The binder covers a face of strands on its target, the NatK-like C-terminal domain of a sensor histidine kinase from Oscillospiraceae. This face mixes aromatic and basic side chains and is bordered by loops and a helix. Every structure and binding outcome here is a computational prediction, not a measurement.

Target sequence: MSGNNIIDAVINCKAAEAETLSIPFQYSVELPHPIEIDQVDICAILSNQIDNAFEASQQLSDTTKRNVSVKIWVKNDSTLFFRVENYVDADPLISNPNLQTTKADSQELHGLGLQNIADTAKKYGGALRSSYQDHYFVSTAFVCLNPF

Starting binder, a 93-residue minibinder: MEELKKLIEEVIEKLEKDDEDLEEILEKAFDEAIDALENAEDNEEDKELHRLILKFVQAMDKYKDSNDEETKEYFKKVVYKLLEEIEEILEEQ

Structure prediction before any mutation:
């Protein structure tokens, strides 16, 4: 238990969903003190990140490689990070070089959740980025815990 | 942090040359800045650097979201000044 009721609720719900989908799912939540982020905003960030990871995992041709992990933590007492990773067969930027430009980032072909994640993070002075690292697609969002 | 330092140096160089690739390198610097915030050590020495990098990310969001030339130019100047401050701290390390 992380000490945050909405984060715990989302994680428990998604863990149950992952079991139904046969997706290995690991999580780590390290909150040193209570956070004062709107419950709807936490859900908009975290649930959408995990849903995207589940959707991507269901697209894998080798279902034995499905793997999703979540890490939530605070850095420098000021910044709350949400990192969601899922296994991918290959770096999507290598197989499609056009995805290396910012043009692809502005397309809404990635579904409704990406815009909600980014807009919600920006509300708290944060951001969303995506990257590829060692066979994993990494979605990283953060929010500021201190008013500007 | 070494990749961010390299990208900051490239941004400053391209600003001085009025290079067409400026937007591309700024976006790379934005991505690396977030990575640096994620992987930074929690110590007193790095708190000022962390704060400046966070401000750079926030200014970049304002810059990218700006719809009028005056606002966009203002945040471009804010971004540039923040990158100079970050570069100065990184050179001291």
């Amino acid at each position: 238990m992380s000490g945050n009721n909405i984060i715990d609720a989302v994680i428990n719900c998604k863990a149950a969903e992952a079991e139904t989908l046969s997706i290995p799912f690991q999580y780590s939540v390290e909150l040193p003190h209570p956070i004062e982020i709107d419950q709807v905003d936490i859900c908009a960030i975290l649930s959408n990140q995990i849903d995207n990871a589940f959707e991507a995992s269901q697209q894998l041709s080798d279902t034995t490689k499905r793997n999703v992990s979540v890490k939530i933590w605070v850095k420098n007492d000021s910044t709350l990070f949400f990192r969601v990773e899922n296994y991918v067969d290959a770096d999507p930027l290598i197989s499609n070089p056009n995805l290396q430009t910012t043009k692809a980032d502005s397309q809404e072909l990635h579904g409704l959740g990406l815009q909600n994640i980014a807009d919600t993070a920006k509300k708290y002075g944060g951001a969303l980025r995506s990257s590829y690292q060692d066979h994993y697609f990494v979605s990283t969002a953060f929010v500021c815990l201190n008013p500007f | 942090m070494e990749e961010l330092k390299k990208l900051i140096e490239e941004v400053i160089e391209k600003l001085e040359k009025d290079d067409e690739d400026l937007e591309e390198i700024l976006e790379k610097a934005f991505d690396e800045a977030i990575d640096a915030l994620e992987n930074a050590e929690d110590n007193e020495e790095d708190k000022e650097l962390h704060r400046l990098i966070l401000k750079f990310v926030q200014a970049m969001d304002k810059y990218k979201d700006s719809n009028d030339e005056e606002t966009k130019e203002y945040f471009k100047k804010v971004v540039y000044k923040l990158l100079e401050e970050i570069e100065e701290i990184l050179e001291e390390q």

The binder presents its second helix (including positions 23 to 39), a loop (including 40 and 42) and its third helix (including 47 to 65). Each mutant is made from, and compared with, the working design, the best so far. Edited residues are always the binder's, and the partners they touch are the target's.

Mutant 1 changes glutamate 38 to lysine and aspartate 65 to methionine. Glu38 lies against Trp73 and Phe81 and forms a salt bridge with Arg83, while Asp65 pairs with Lys122. How do the edits alter the interaction?

Result: The predicted interaction is greatly diminished, and no reliable pose emerges. Both salt bridges lose their acid, and Lys38 probably repels the target's arginine.

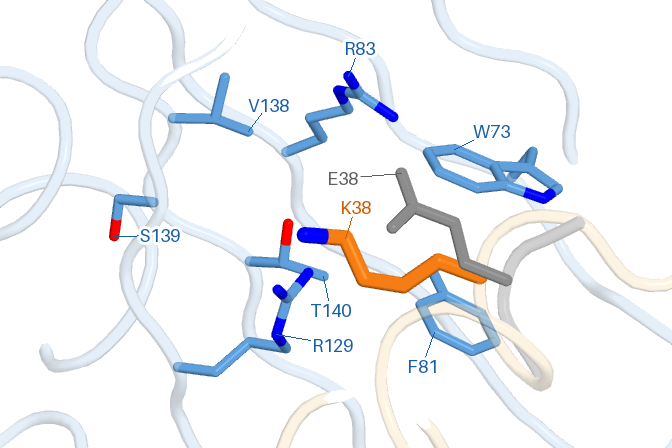
Glutamate 38 to lysine near target Trp73, Phe81 and Arg83, with the old side chain gray, the new one orange and the target blue. Dashes in these pictures mark polar contacts in a single prediction; the text goes by what most predictions agree on, which may be fewer bonds.

Mutant 2 changes asparagine 39 to isoleucine and aspartate 42 to alanine. Asn39 grazes Lys75; Asp42 rests on it and hydrogen-bonds to the backbone of Asn76. What happens to affinity?

Result: Predicted affinity falls, and the binder's placement is uncertain. Alanine has no side-chain group for hydrogen bonding, which may loosen the loop.

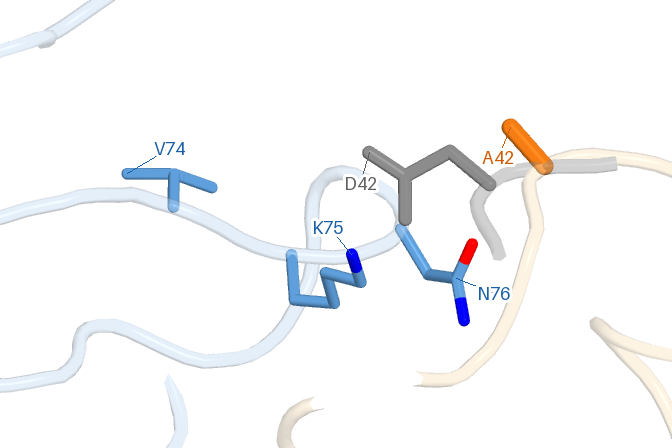
Aspartate 42 to alanine beside target Lys75 and Asn76.

Mutant 3 changes histidine 50 to glutamine and glutamine 58 to lysine. His50 hydrogen-bonds to Asn76 and Thr79, and Gln58 to the backbone of Gly125. Is the pair affinity-enhancing, affinity-reducing or neutral?

Result: Affinity-reducing, by prediction, with no dependable pose. Glutamine gives up a ring, and lysine may be a poor substitute for a neutral amide on this already basic face.

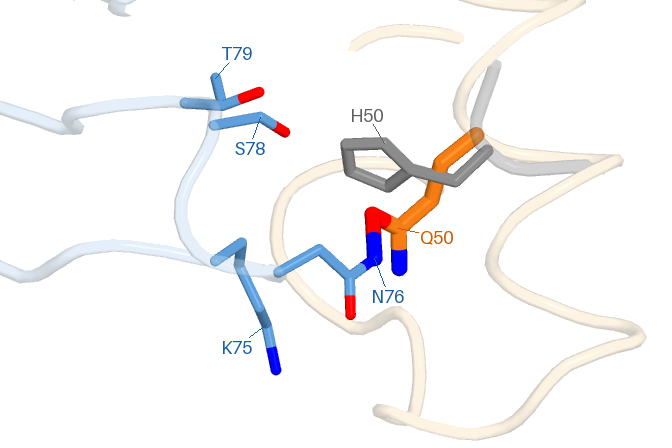
Histidine 50 to glutamine near target Asn76 and Thr79.

Mutant 4 changes phenylalanine 30 to valine and leucine 54 to tryptophan. Phe30 only brushes Ala127, whereas Leu54 sits against Phe142 and Cys144. Does this strengthen binding?

Result: No, predicted binding gets much weaker, and no trustworthy complex forms. Tryptophan may be too bulky for leucine's place.

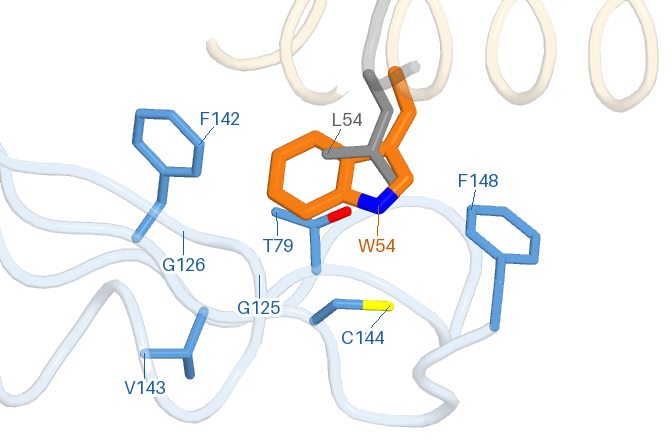
Leucine 54 to tryptophan near target Phe142, Cys144 and Phe148.

Mutant 5 changes leucine 37 to glutamine and glutamine 58 to methionine. Leu37 leans on Phe142, and Gln58 bonds to Gly125. What binding outcome is expected?

Result: Likely much impaired relative to the working design, with the pose unresolved. The edits put a polar group against an aromatic ring and remove a hydrogen-bond donor; either could be costly.

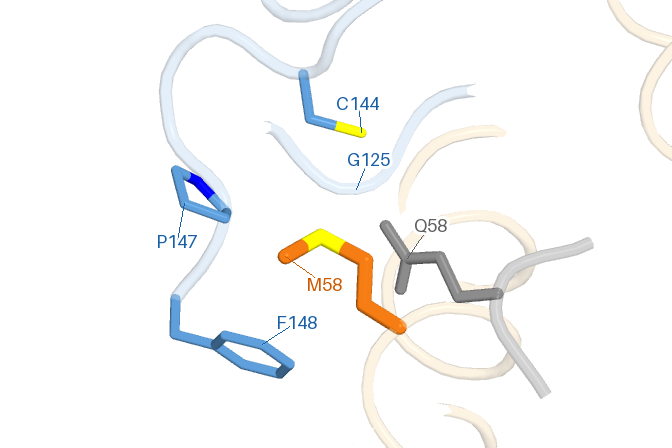
Glutamine 58 to methionine near target Gly125 and Phe148.

Mutant 6 changes isoleucine 34 to tyrosine and histidine 50 to aspartate. Ile34 lies on Arg129 and Phe142, and His50 bonds to Asn76 and Thr79. How is the interaction altered?

Result: The modelled interaction is about the same, so the starting binder remains the working design. Tyr34 keeps isoleucine's partners and hydrogen-bonds to the backbones of Ala127 and Thr140. Asp50 loses Thr79 but pairs with Lys75, and binder Glu38 gains Arg129 and Thr140. The cost of stripping water from these polar groups may offset their new bonds.

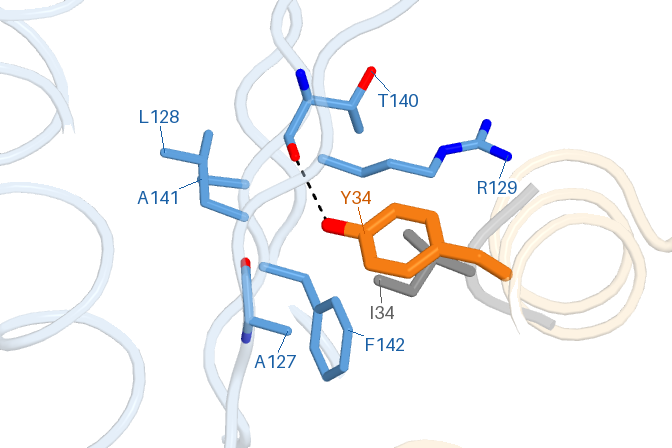
Isoleucine 34 to tyrosine among target Ala127, Arg129, Thr140 and Phe142.

Mutant 7 changes aspartate 35 to glutamate and aspartate 61 to methionine. Asp35 just reaches Arg129, and Asp61 lies against Lys122. What happens to affinity?

Result: Computed affinity falls, and the docking is unreliable. Methionine may suit the lysine's polar surroundings poorly, though the longer acid could also contribute.

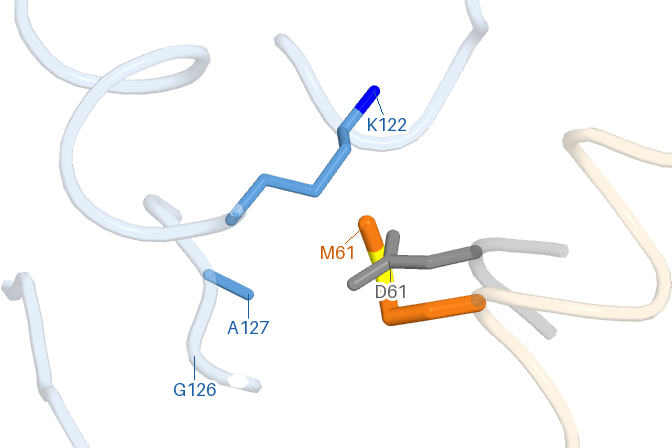
Aspartate 61 to methionine near target Lys122 and Gly126.

Mutant 8 changes glutamate 38 to leucine and glutamine 58 to proline. Glu38 contacts Trp73, Phe81 and Arg83, and Gln58 bonds to Gly125. How should the pair be classified?

Result: Strongly affinity-reducing in the prediction, without a credible pose. Leucine cannot pair with arginine, and proline probably distorts the third helix.

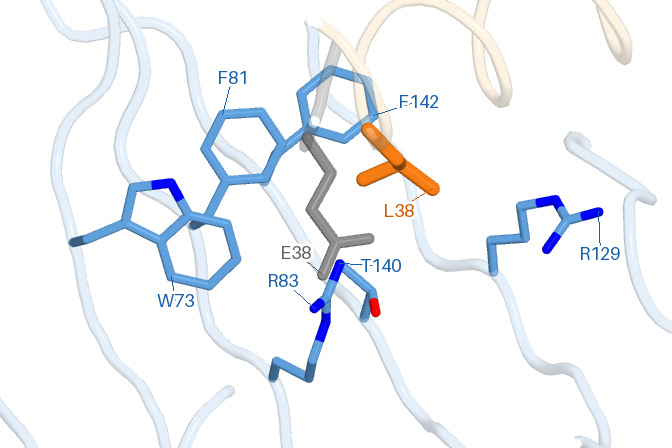
Glutamate 38 to leucine near target Trp73, Phe81 and Arg83.

Mutant 9 changes glutamate 23 to aspartate and alanine 40 to methionine. Glu23 has no lasting target contact, and Ala40 makes a backbone hydrogen bond with Lys75. Does this strengthen binding?

Result: Yes, predicted binding strengthens, and this becomes the working design. Asp23 stays clear of the target, Met40 keeps the backbone bond, and binder His50 loses its bond to Thr79. These contacts do not explain the gain.

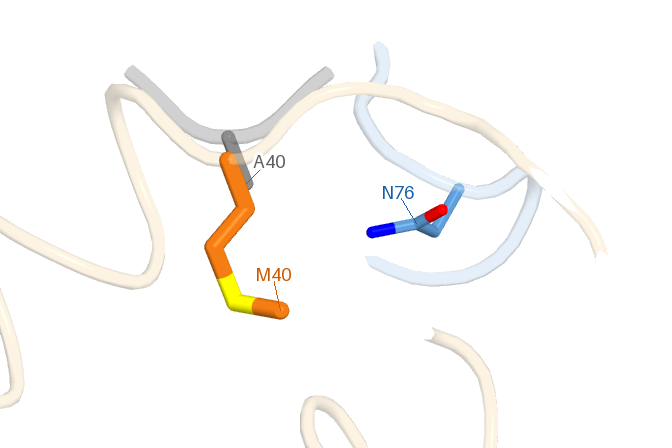
Alanine 40 to methionine beside target Asn76.

Mutant 10 changes leucine 37 to isoleucine and leucine 54 to serine. Both leucines touch Phe142, and Leu54 now also meets Thr79, Cys144 and Phe148. What outcome is expected?

Result: Binding is likely much impaired, and the binder finds no convincing position. Small, polar serine probably leaves the hydrophobic patch poorly covered, and isoleucine's branching may also matter.

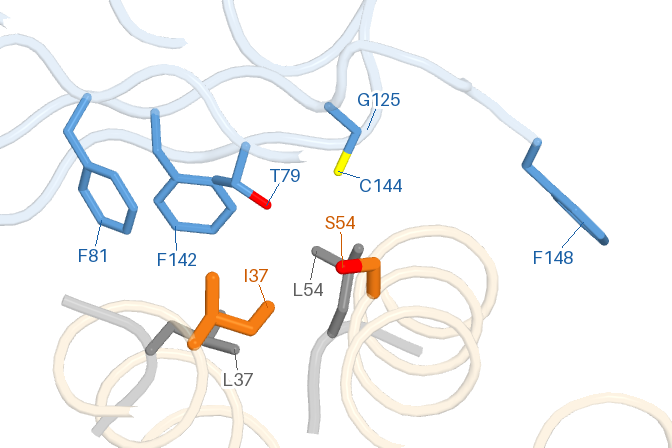
Leucine 54 to serine and leucine 37 to isoleucine near target Phe81, Phe142 and Cys144.

Mutant 11 changes aspartate 42 to glutamate and aspartate 61 to asparagine. Asp42 touches Lys75 and Asn76, bonding to the latter's backbone, and Asp61 rests on Lys122. How is the interaction altered?

Result: The predicted interaction is greatly enhanced, and both edits join the working design. Glu42 keeps the same contacts, while Asn61 stays on Lys122 and adds a hydrogen bond to the backbone of Gly126. An amide can donate to a backbone carbonyl where a carboxylate cannot, a plausible reason, although neither edit is tried alone.

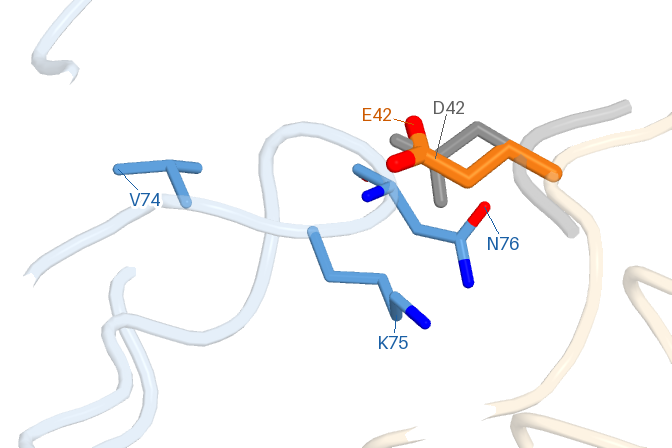
Aspartate 42 to glutamate beside target Lys75 and Asn76.

Mutant 12 changes phenylalanine 30 to isoleucine and histidine 50 to phenylalanine. Phe30 skims Ala127, and His50 touches and hydrogen-bonds to Asn76. What happens to affinity?

Result: Predicted affinity rises, and both edits are carried forward. Ile30 makes no regular contact, but Phe50 nestles against Lys75, Asn76, Thr79 and Phe81. Binder Leu37 gains a backbone bond with Lys75, while binder Glu42 and Val57 lose some packing. The ring's broader coverage may outweigh the lost hydrogen bond.

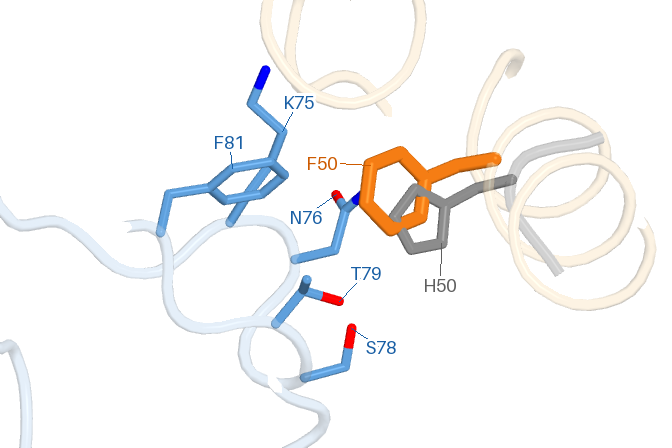
Histidine 50 to phenylalanine among target Lys75, Asn76, Thr79 and Phe81.

Mutant 13 changes leucine 37 to phenylalanine and valine 57 to leucine. Leu37 meets Phe142 and bonds through its backbone to Lys75; Val57 lightly touches Ala127 and Phe142. How should the pair be classified?

Result: Strongly affinity-reducing, as modelled. Phe37 keeps leucine's contacts and adds Phe81, while Leu57 only grazes Phe142. Packing shifts elsewhere, with gains but also losses at target Trp73 and Arg129, suggesting that the extra bulk unseats the helices.

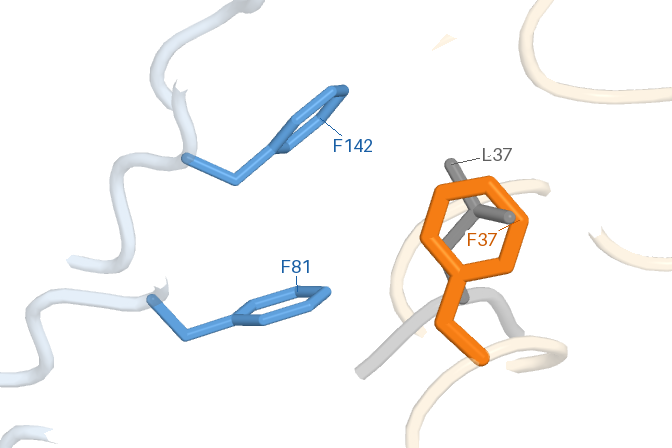
Leucine 37 to phenylalanine against target Phe81 and Phe142.

Mutant 14 changes glutamate 38 to aspartate and leucine 54 to glutamate. Glu38 lies on Trp73 and Phe81 and bonds with Lys75, Arg83 and Thr140; Leu54 covers Phe142 and Cys144. Does this strengthen binding?

Result: No, computed binding gets much weaker. Asp38 retains Lys75 and Arg83 but loses both rings and Thr140. Glu54 bonds to Thr79 but leaves Phe142, and hydrogen bonds from binder Asp31, Gln58 and Asn61 disappear. A shorter acid and a charge on the hydrophobic patch probably both fit poorly.

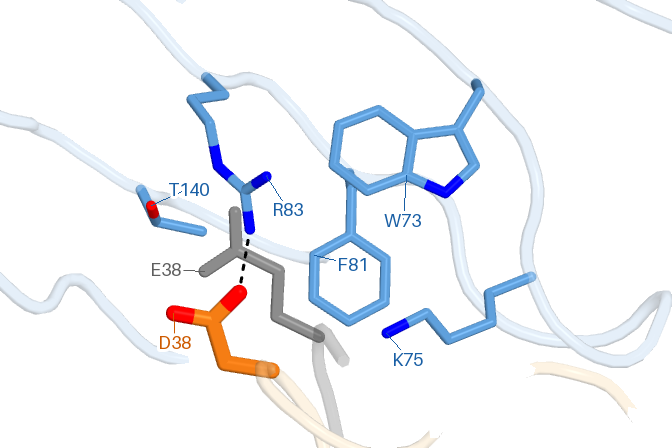
Glutamate 38 to aspartate near target Trp73, Phe81, Arg83 and Thr140.

Mutant 15 changes methionine 40 to glutamine and glutamate 42 to methionine. Both residues contact Lys75, and Glu42 bonds to the backbone of Asn76. What outcome is expected?

Result: Binding is likely much impaired, with no well-defined pose. As in mutant 2, position 42 loses its acid, which suggests that the loop benefits from a carboxylate there.

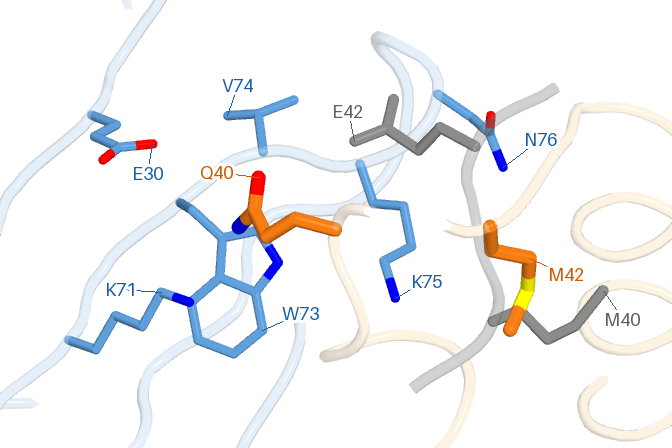
Glutamate 42 to methionine and methionine 40 to glutamine near target Lys75 and Asn76.

Mutant 16 changes aspartate 31 to isoleucine and leucine 37 to isoleucine. Asp31 holds Arg129 through packing, a salt bridge and a backbone hydrogen bond; Leu37 contacts Lys75 and Phe142. How is the interaction altered?

Result: The predicted interaction is diminished. Ile37 keeps its partners and adds Phe81, but Ile31 abandons Arg129 for Gln100. Binder Glu38 picks up a salt bridge to Arg129, apparently too little to compensate.

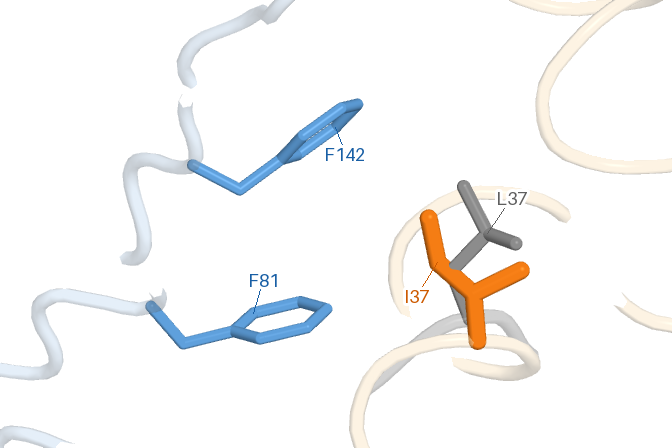
Leucine 37 to isoleucine against target Phe81 and Phe142.

The best design overall is mutant 12, predicted to bind far better than the start and with a confidently modelled interface. It carries the new binder residues Asp23, Ile30, Met40, Glu42, Phe50 and Asn61.

Final sequence: MEELKKLIEEVIEKLEKDDEDLDEILEKAIDEAIDALENMEENEEDKELFRLILKFVQAMNKYKDSNDEETKEYFKKVVYKLLEEIEEILEEQ

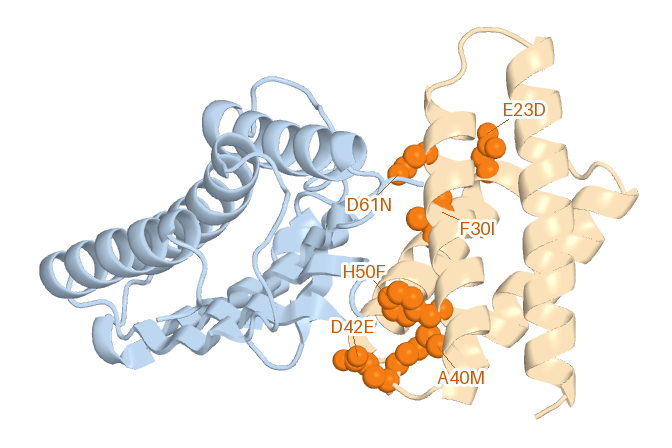
The final complex, with the target pale blue, the binder pale orange and the side chains that differ from the start as orange spheres.

Because the edits come in pairs, preferences at single positions are inferences. The predictions favor a hydrophobic center, with binder Ile34, Leu37 and Leu54 over target Phe142, and binder Phe50 beside target Thr79 and Phe81. Around it they favor binder acids facing the target's bases: Asp31 and Asp35 at Arg129, Glu42 near Lys75, Asp65 at Lys122, and Glu38, long enough to cross the aromatic rings while pairing with Arg83. Binder amides Gln58 and Asn61 suit the backbone of target Gly125 and Gly126, and binder Met40 is favored for reasons its backbone bond leaves unexplained. The predictions argue against removing the acids at binder positions 31, 38 and 42, placing bulky or polar groups at 37 or 54, and replacing the glutamine at 58.